The target was the bacterial cell division protein ZapA.

Target sequence: MPQIVVTIDEKTYRMACAEGEEKHLETLAADVDGKISELRGSFGQIGDLRLTVMAAIMATDQLYEARRKLQELQAQIDADAETRTASEAGSETRRREFAESLDETAAALERITAKLTAGA

Starting antibody Fv, numbered sequentially along each chain: VH: QVQLQQSGPRLVRPSQTLSLTCAISGDSVSRLFREWSWIRQSPSRGLEWLGRTPFVPGGGNDYAVSVKSRITVNPDTSRNQFTLQLNSVTPEDTALYYCARKVYGGPVRAYDYWGQGTLVTVSS VL: QSALTQPASVSGSPGQSITISCTGTSSDIGRYNYVSWYQQHPDKAPKVLLYDVSKRPSGVSSRFSGSKSGNTASLTISGLQAEDQADYHCSSTTSSGLPVFGGGTKLTVL

Folding the sequences together gives this model.
């Protein structure tokens, strides 16, 4: 099982990971390191555990926001699909009604023509 | 898209309280890891950070030492806005006042959205 | 008095490169990489150009670059253009976690 070494808040950690997951774990560690660094710069000096807990909360908050945005985008996609389906159905209905009106008009003209030919 | 819209008086008399409001759209004043700050600008001092709302669990307001005894910054969740109150103003408080947002853990570690600015004159 | 020192003004001709400095102390710029730069055109709010010393937000031209050495951060504008004429502000975070700004630099494009 491969191991990698990551640096978070200037401390090193050796972590085991599945083969092929080394780059992904390095990316995640760099992200956590960035969050802790940002908080440390903004809060001054507070305890390392408190900073780490805050970074975890920040990451969780970002996850909830991403999920909310994903749900909004899915709802918009679903709404657009329903609107397109309804618009297509409405257009088909209007076309059918127009075609029926034309057939009725044509039938009326044929009746008139027949009367004129016979009467005549 | 996030937008910050400022409102408040442009003229305040000395010794009175300066009150400004910053209305937020596209974000929430109550979101964690959102700093909502007031920053003012004058020719003699440039940009000067004044204070910010709490932005972490259990956090409090932070204020610049220069105004700490006179300033209050309050979030208002029901109206999705935050306010500045600066007591006992003097002509040295004459400045262009901005509200601004900073997101911690976001893609840009800086004040990424600013209000339009409110020029406040303190004069008798 | 501002916590970070910037030159009051700089000037350059179109096409040139110019550099604006921002000097702090070992307890802010010298300690942290939380330097940001803002561009401000007349009658407009500041707009972020750089953060974390050298990173550009989406939509900011690659002509703007940043660096830091010791207690001094630098904004470099290459290929100077007329629309670059503006005020430029640097900002950092103190060891007490509070934001600070430089006094601003007026850039004149000749």
């Amino acid at each position: 099982m491969p191991q990698i070494v990551v640096t978070i808040d200037e401390k090193t950690y050796r972590m085991a990971c599945a083969e092929g997951e080394e780059k992904h774990l390095e990316t995640l560690a760099a992200d956590v390191d960035g969050k802790i660094s940002e908080l440390r710069g903004s809060f001054g000096q507070i305890g390392d555990l408190r900073l780490t807990v805050m970074a975890a909360i920040m990451a969780t908050d970002q996850l909830y926001e991403a999920r909310r945005k994903l749900q909004e985008l899915q709802a918009q996609i679903d709404a657009d699909a329903e609107t397109r389906t309804a618009s297509e159905a409405g257009s088909e209905t209007r076309r059918r009604e127009f075609a029926e009106s034309l057939d009725e008009t044509a039938a009326a003209l044929e009746r008139i023509t027949a009367k004129l030919t016979a009467g005549a | 898209q996030v937008q910050l819209q400022q409102s408040g008086p442009r003229l305040v008399r000395p010794s009175q309280t300066l009150s400004l409001t910053c209305a937020i759209s596209g974000d929430s004043v109550s979101r964690l890891f959102r700093e909502w700050s007031w920053i003012r600008q004058s020719p003699s001092r440039g940009l000067e950070w004044l204070g910010r709302t709490p932005f972490v669990p259990g956090g409090g307001n932070d204020y610049a030492v220069s105004v700490k005894s006179r300033i209050t910054v309050n979030p208002d969740t029901s109206r999705n806005q935050f306010t500045l109150q600066l007591n006992s103003v003097t002509p040295e408080d004459t400045a262009l006042y901005y509200c601004a947002r900073k997101v911690y853990g976001g893609p840009v570690r800086a004040y990424d959205y600013w209000g339009q600015g409110t020029l406040v004159t303190v004069s008798s | 008095q501002s916590a970070l020192t910037q030159p009051a003004s700089v000037s350059g001709s179109p096409g040139q490169s110019i550099t604006i400095s921002c000097t702090g102390t070992s307890s802010d710029i010298g300690r942290y990489n939380y330097v940001s730069w803002y561009q401000q055109h007349p009658d407009k709010a500041p707009k972020v150009l750089l953060y974390d010393v050298s990173k550009r937000p989406s939509g900011v031209s690659s002509r703007f670059s940043g660096s830091k050495s010791g207690n001094t951060a630098s904004l470099t504008i290459s290929g100077l253009q007329a629309e670059d004429q503006a005020d430029y502000h640097c900002s950092s975070t103190t060891s007490s976690g509070l934001p600070v700004f430089g006094g601003g630099t007026k850039l004149t494009v000749l």

Every structure and binding effect described here was computed, not measured.

## Step 1: VH Phe33→Lys

VH Phe33, in CDR-H1, rested against ZapA Ile57, Met58 and Asp61. With lysine there, the design was predicted to bind about as well as before, and the mutation was not kept.

Lysine still reached Met58 and formed a salt bridge with Asp61, but left Ile57. The pose shifted too, bringing VH Phe55 onto ZapA Leu39, Met54 and Met58 while other contacts broke. Gains and losses may have cancelled.

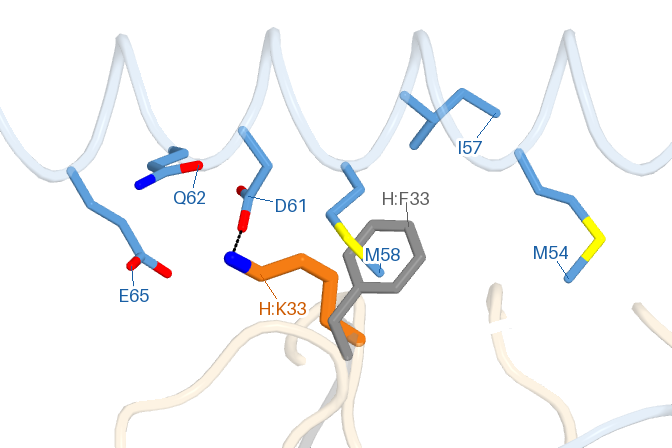
VH Phe33→Lys, with the old side chain in gray, the new one in orange, and ZapA residues including Ile57, Met58 and Asp61 in blue. These views use one predicted model apiece and draw its polar contacts as dashes; only those that persist from model to model count as bonds in the text.

## Step 2: VL Ser95→Val

In CDR-L3, VL Ser95 only grazed ZapA Gly44. Valine left predicted binding essentially unchanged, so serine stayed.

The new side chain merely brushed ZapA Gly41, probably burying too little surface for its hydrophobicity to matter.

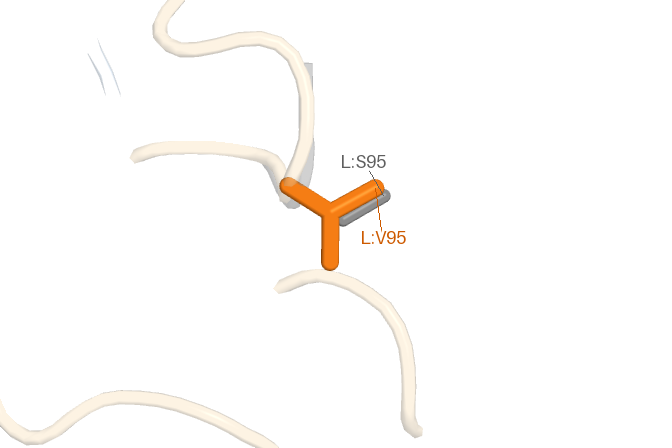
VL Ser95→Val, with the old binder overlaid on the new pose and no ZapA residue near enough to draw.

## Step 3: VH Gly105→Leu

VH Gly105, in CDR-H3, used its backbone to hydrogen-bond with ZapA Glu38 and Gln62. The leucine variant was predicted to bind worse and was dropped.

No reliable pose emerged, leaving the new contacts unknown. Glycine allows close approaches and unusual backbone angles, and leucine may have denied the loop either.

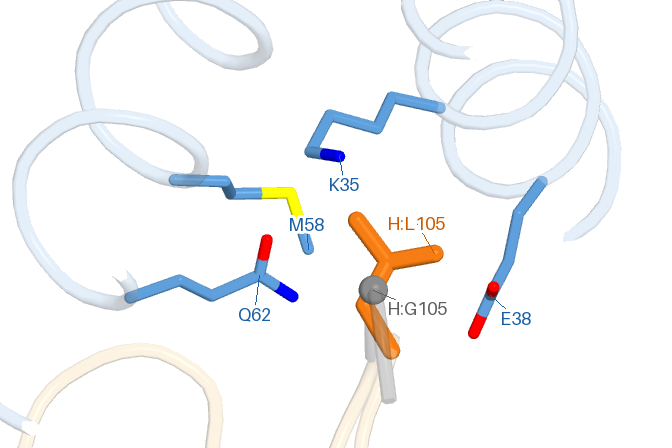
VH Gly105→Leu beside ZapA Lys35, Glu38, Met58 and Gln62.

## Step 4: VL Arg31→Asn

VL Arg31, in CDR-L1, had no consistent contact with ZapA. Asparagine made no real difference to predicted binding and was not adopted.

It did not engage the target either. Elsewhere, VH Arg52 lost its hydrogen bond to the ZapA Ser42 backbone and VL Tyr32 left ZapA Gly41, suggesting that neither interaction was essential.

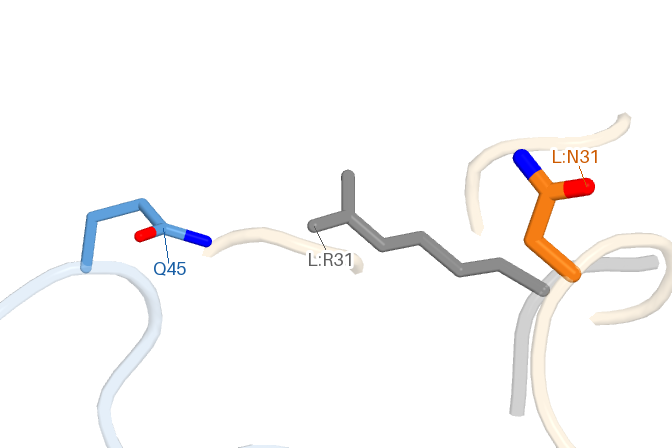
VL Arg31→Asn, shown with ZapA Gln45.

## Step 5: VH Phe33→Trp

A larger aromatic replaced the VH Phe33 ring that lay against ZapA Ile57, Met58 and Asp61. The result was predicted to bind neither better nor worse, and phenylalanine remained.

Tryptophan preserved that packing and added a hydrogen bond to Asp61, while the VH Arg52 bond to ZapA Ser42 disappeared. There seemed to be room for the ring, but a new hydrogen bond often yields little when it replaces bonds to water.

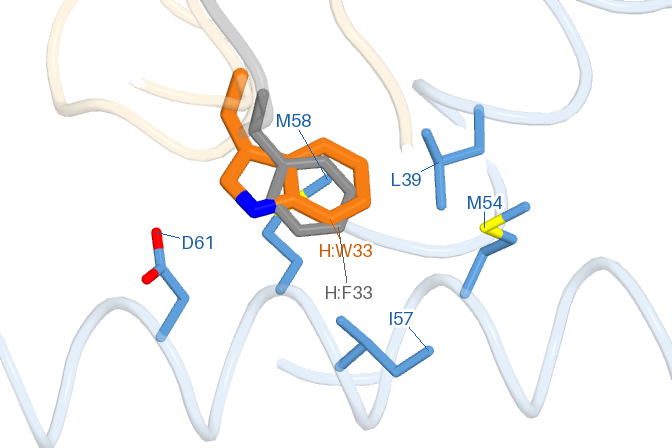
VH Phe33→Trp among ZapA Leu39, Met54, Ile57, Met58 and Asp61.

## Step 6: VH Phe33→Val

The same ring, spanning ZapA Ile57, Met58 and Asp61, next gave way to a short, branched side chain. This design was predicted to bind worse and was set aside.

It could not be placed on the target with confidence. Since lysine and tryptophan were tolerated, valine more likely lacked reach than any particular aromatic interaction.

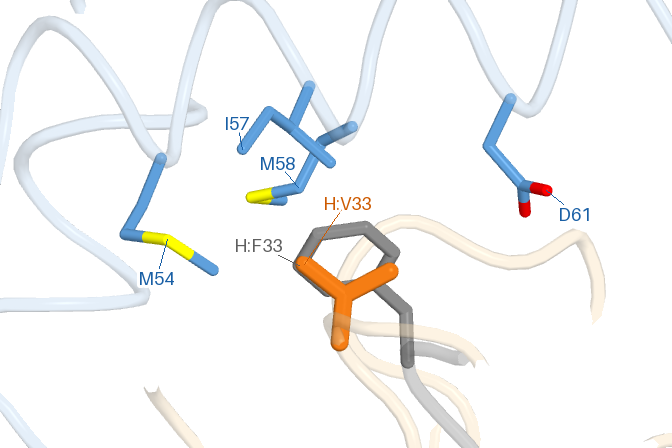
VH Phe33→Val with ZapA Met54, Ile57, Met58 and Asp61.

## Step 7: VL Gly97→Thr

VL Gly97, in CDR-L3, skimmed the stretch from ZapA Gly41 to Gly44. Predicted binding held level with threonine, which was not carried forward.

Threonine settled against ZapA Gly41 and Ser42, but VH Arg52 lost its bond to Ser42 and VL Tyr34 stopped packing against ZapA Ser37. The mutation appeared to redistribute contact without a net gain.

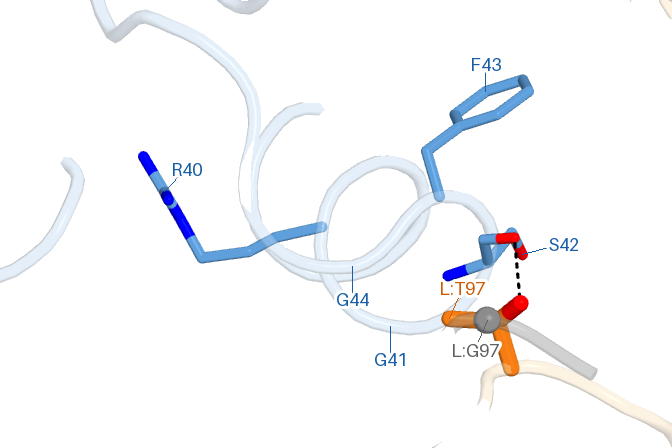
VL Gly97→Thr alongside ZapA Arg40 through Gly44.

## Step 8: VH Tyr104→Leu

In CDR-H3, VH Tyr104 leaned on ZapA Glu38 and Ser42 and hydrogen-bonded to the serine. The leucine version was predicted to bind much the same, so the working design kept tyrosine.

Leucine made only glancing contact with ZapA Glu38, Met58 and Gln62. VL Tyr34 also let go of ZapA Ser37, while VH Phe55 picked up Ser42. The contacts did not clearly explain why these losses cost so little.

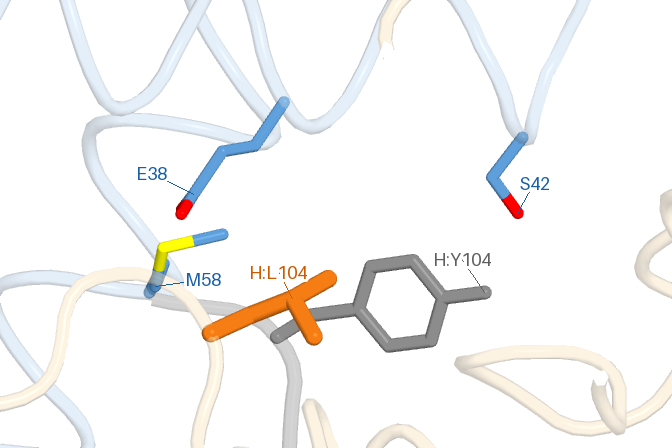
VH Tyr104→Leu near ZapA Glu38, Ser42 and Met58.

## Step 9: VH Phe55→Arg

VH Phe55, in CDR-H2, sat against ZapA Phe43. With arginine, the antibody was predicted to bind better, and it became the working design.

Arginine itself made no lasting target contact. Instead, VH Pro54 and VH Tyr104 closed onto Phe43, the tyrosine giving up its packing against ZapA Ser42, and VH Phe33 reached ZapA Met54. The benefit was probably indirect: a side chain comfortable in water may have freed other residues to fit around Phe43.

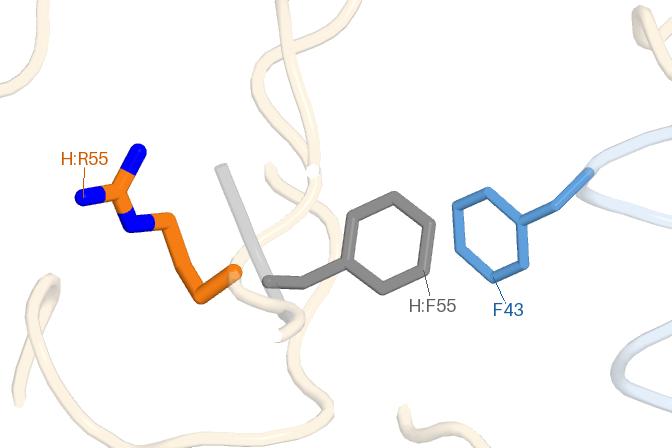
VH Phe55→Arg, shown with ZapA Phe43.

## Step 10: VH Gly105→Leu

In the new working design, the VH Gly105 backbone still bonded to ZapA Glu38 and Gln62. Leucine in this setting was predicted to bind far worse, and glycine was retained.

Once again there was no trustworthy pose. Losses in both backgrounds suggested that this part of the loop could not accommodate a bulky side chain.

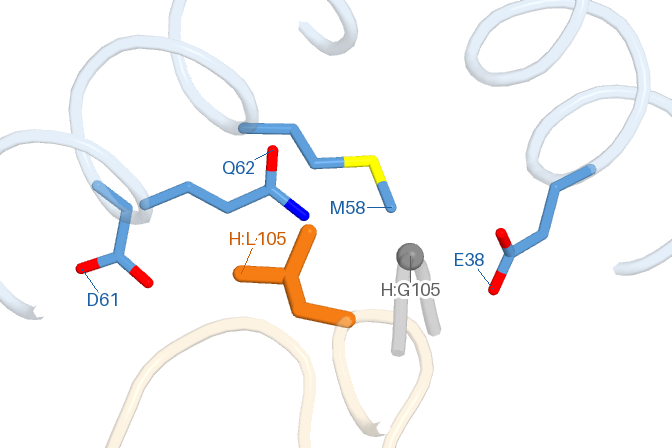
VH Gly105→Leu beside ZapA Glu38, Met58, Asp61 and Gln62.

## Step 11: VH Val56→Ile

VH Val56, in CDR-H2, also touched ZapA Phe43. Lengthening it to isoleucine produced no clear change in predicted binding, so valine stayed.

Isoleucine held on to Phe43 and extended to ZapA Met54. Its chemistry suited these nonpolar partners, but an extra carbon perhaps buried too little to register.

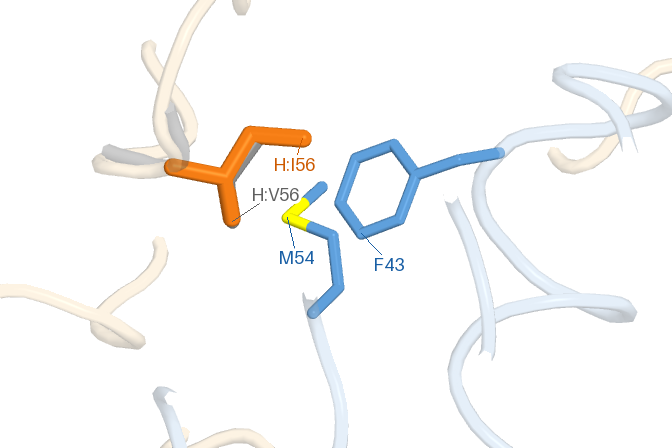
VH Val56→Ile with ZapA Phe43 and Met54.

## Step 12: VH Gly58→Phe

Further along CDR-H2, VH Gly58 had no stable contact with the target. The phenylalanine variant was predicted to bind far better, and the mutation joined VH Phe55→Arg in the working design.

The ring nestled against ZapA Ile46, Arg50, Val53 and Met54, with no contacts lost elsewhere. That patch was largely hydrophobic, and even arginine offers a nonpolar stem and a flat face to a ring. Covering it without disturbing the existing interface likely explained the large gain.

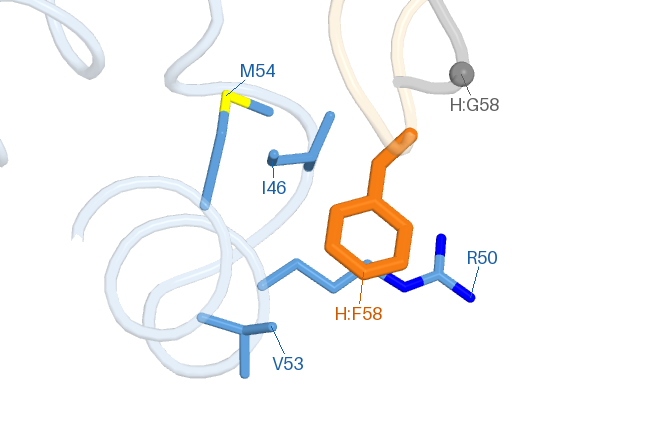
VH Gly58→Phe among ZapA Ile46, Arg50, Val53 and Met54.

## Step 13: VH Val108→Asn

VH Val108 belonged to CDR-H3 but did not consistently touch ZapA. With asparagine, the design was predicted to bind about equally well, and the mutation was left out.

Asparagine found no partner on the target and other contacts were unchanged, so polarity here seemed to matter little.

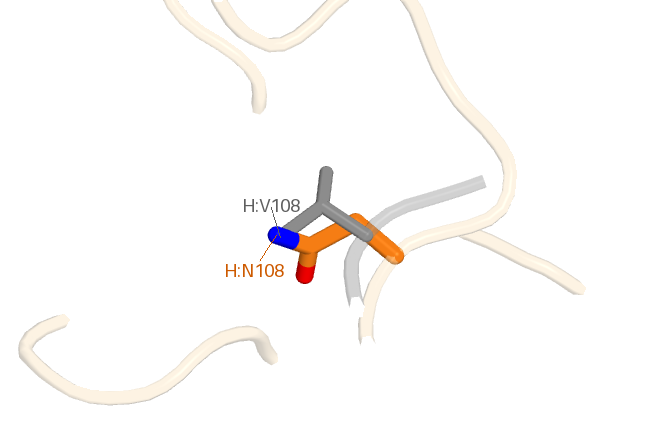
VH Val108→Asn, with no ZapA residue close enough to show.

## Step 14: VH Phe33→Val

By now VH Phe33 covered ZapA Met54 as well as Ile57, Met58 and Asp61. Shortening it to valine gave a design predicted to bind far worse, which was discarded.

Valine reached only Met58. Although VH Leu32 moved against Asp61, VH Phe58 lost ZapA Ile46. This supported the need for reach at VH position 33 and suggested that the added CDR-H2 ring could not stand in for it.

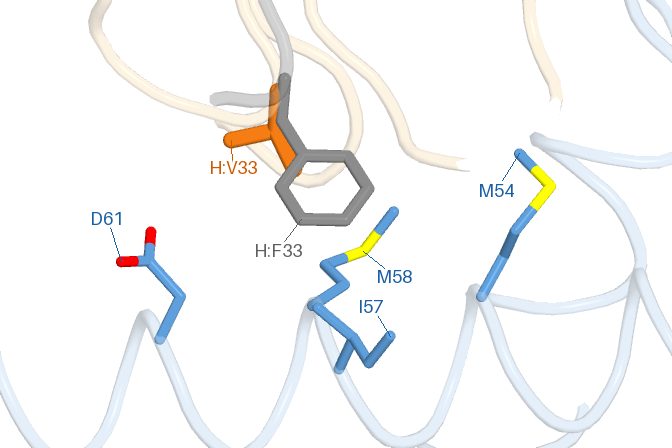
VH Phe33→Val near ZapA Met54, Ile57, Met58 and Asp61.

## Step 15: VH Tyr104→Arg

In the working design, VH Tyr104 lay against ZapA Phe43. The arginine variant was predicted to bind much worse, so tyrosine remained.

Arginine rested on ZapA Glu38 instead, and the pose moved. New polar contacts appeared, including a salt bridge from VH Arg34 to ZapA Glu65, but VH Pro54, Pro57 and Phe58 lost ZapA Phe43, Ile57 and Ile46, respectively. The polar gains apparently could not repay the lost hydrophobic packing. Leucine's earlier tolerance pointed to charge as a possible cause, though that was in a different background.

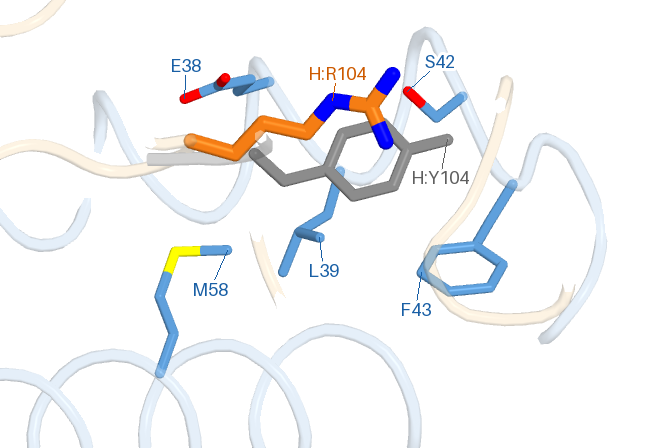
VH Tyr104→Arg with ZapA Glu38, Leu39, Ser42, Phe43 and Met58.

## Step 16: VL Tyr34→Gln

VL Tyr34, in CDR-L1, hydrogen-bonded to the ZapA Ser37 backbone and lay over ZapA Gly41. Glutamine left predicted binding about where it was and was not kept.

It bonded to the ZapA Glu38 backbone instead, while VL Tyr32 and VL Thr93 picked up contacts with Gly41. These neighbors may have compensated for the missing ring.

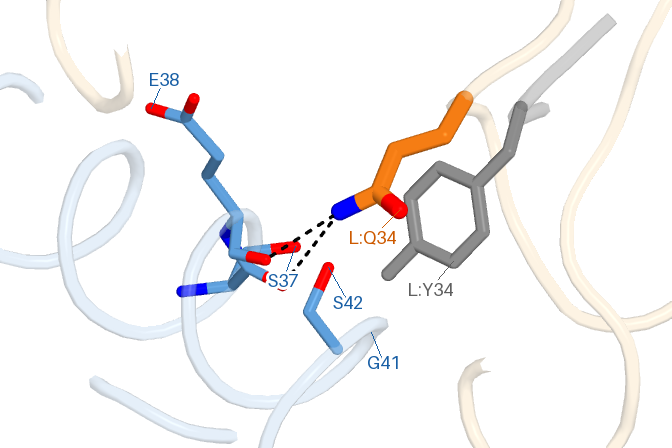
VL Tyr34→Gln beside ZapA Ser37, Glu38, Gly41 and Ser42.

## Step 17: VL Tyr34→Trp

The same tyrosine, touching ZapA Ser37 and Gly41, was then enlarged to tryptophan. The variant was predicted to bind similarly, and the working design stood.

Tryptophan spread across ZapA Ser37, Glu38 and Gly41 without the hydrogen bond, plausibly an even trade of polar contact for packing.

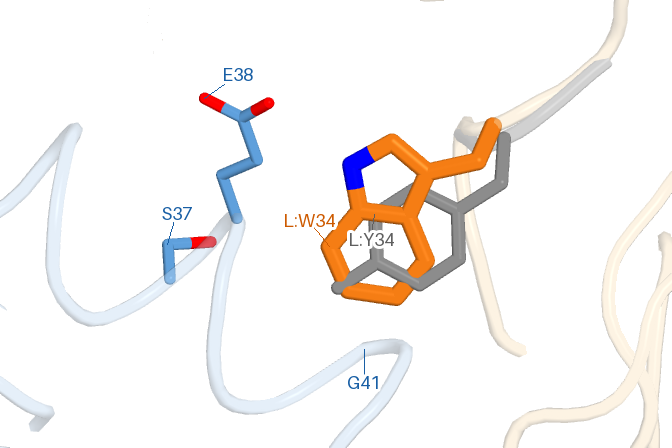
VL Tyr34→Trp alongside ZapA Ser37, Glu38 and Gly41.

## The final design and what ZapA favored

The best design carried VH Phe55→Arg + VH Gly58→Phe. It was predicted to bind far better than the start, with moderate confidence in the modelled interface.

Final sequence: VH: QVQLQQSGPRLVRPSQTLSLTCAISGDSVSRLFREWSWIRQSPSRGLEWLGRTPRVPFGGNDYAVSVKSRITVNPDTSRNQFTLQLNSVTPEDTALYYCARKVYGGPVRAYDYWGQGTLVTVSS VL: QSALTQPASVSGSPGQSITISCTGTSSDIGRYNYVSWYQQHPDKAPKVLLYDVSKRPSGVSSRFSGSKSGNTASLTISGLQAEDQADYHCSSTTSSGLPVFGGGTKLTVL

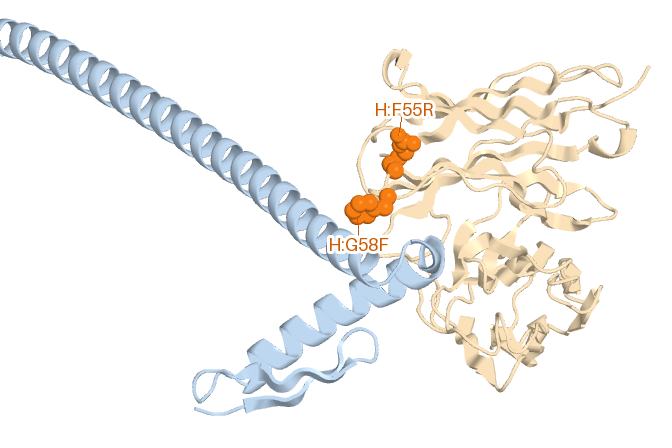
The whole final complex, with ZapA in pale blue, the antibody in pale orange, and the side chains from VH Phe55→Arg + VH Gly58→Phe as orange spheres.

The predictions favored broad hydrophobic coverage of ZapA's helical surface, mostly by VH. An aromatic ring at VH 58 covered ZapA Ile46, Arg50, Val53 and Met54, while VH 33 needed a long or large side chain to span ZapA Met58 and Asp61. VH Pro54, Val56 and Tyr104 gathered around ZapA Phe43, with arginine preferred to phenylalanine at VH 55.

Polar contacts completed the modelled site: the VH Gly105 backbone bonded to ZapA Glu38 and Gln62, and VH Arg31, never varied, paired with ZapA Glu65. The VL positions tested tolerated change but offered no predicted gain.

The predictions argued against shrinking VH Phe33 to valine, putting bulk at VH Gly105, or placing arginine at VH 104. New salt bridges and hydrogen bonds did not improve predicted binding where other contacts were lost. The largest predicted gain came from laying a ring on a nearby hydrophobic patch while leaving the rest of the interface intact.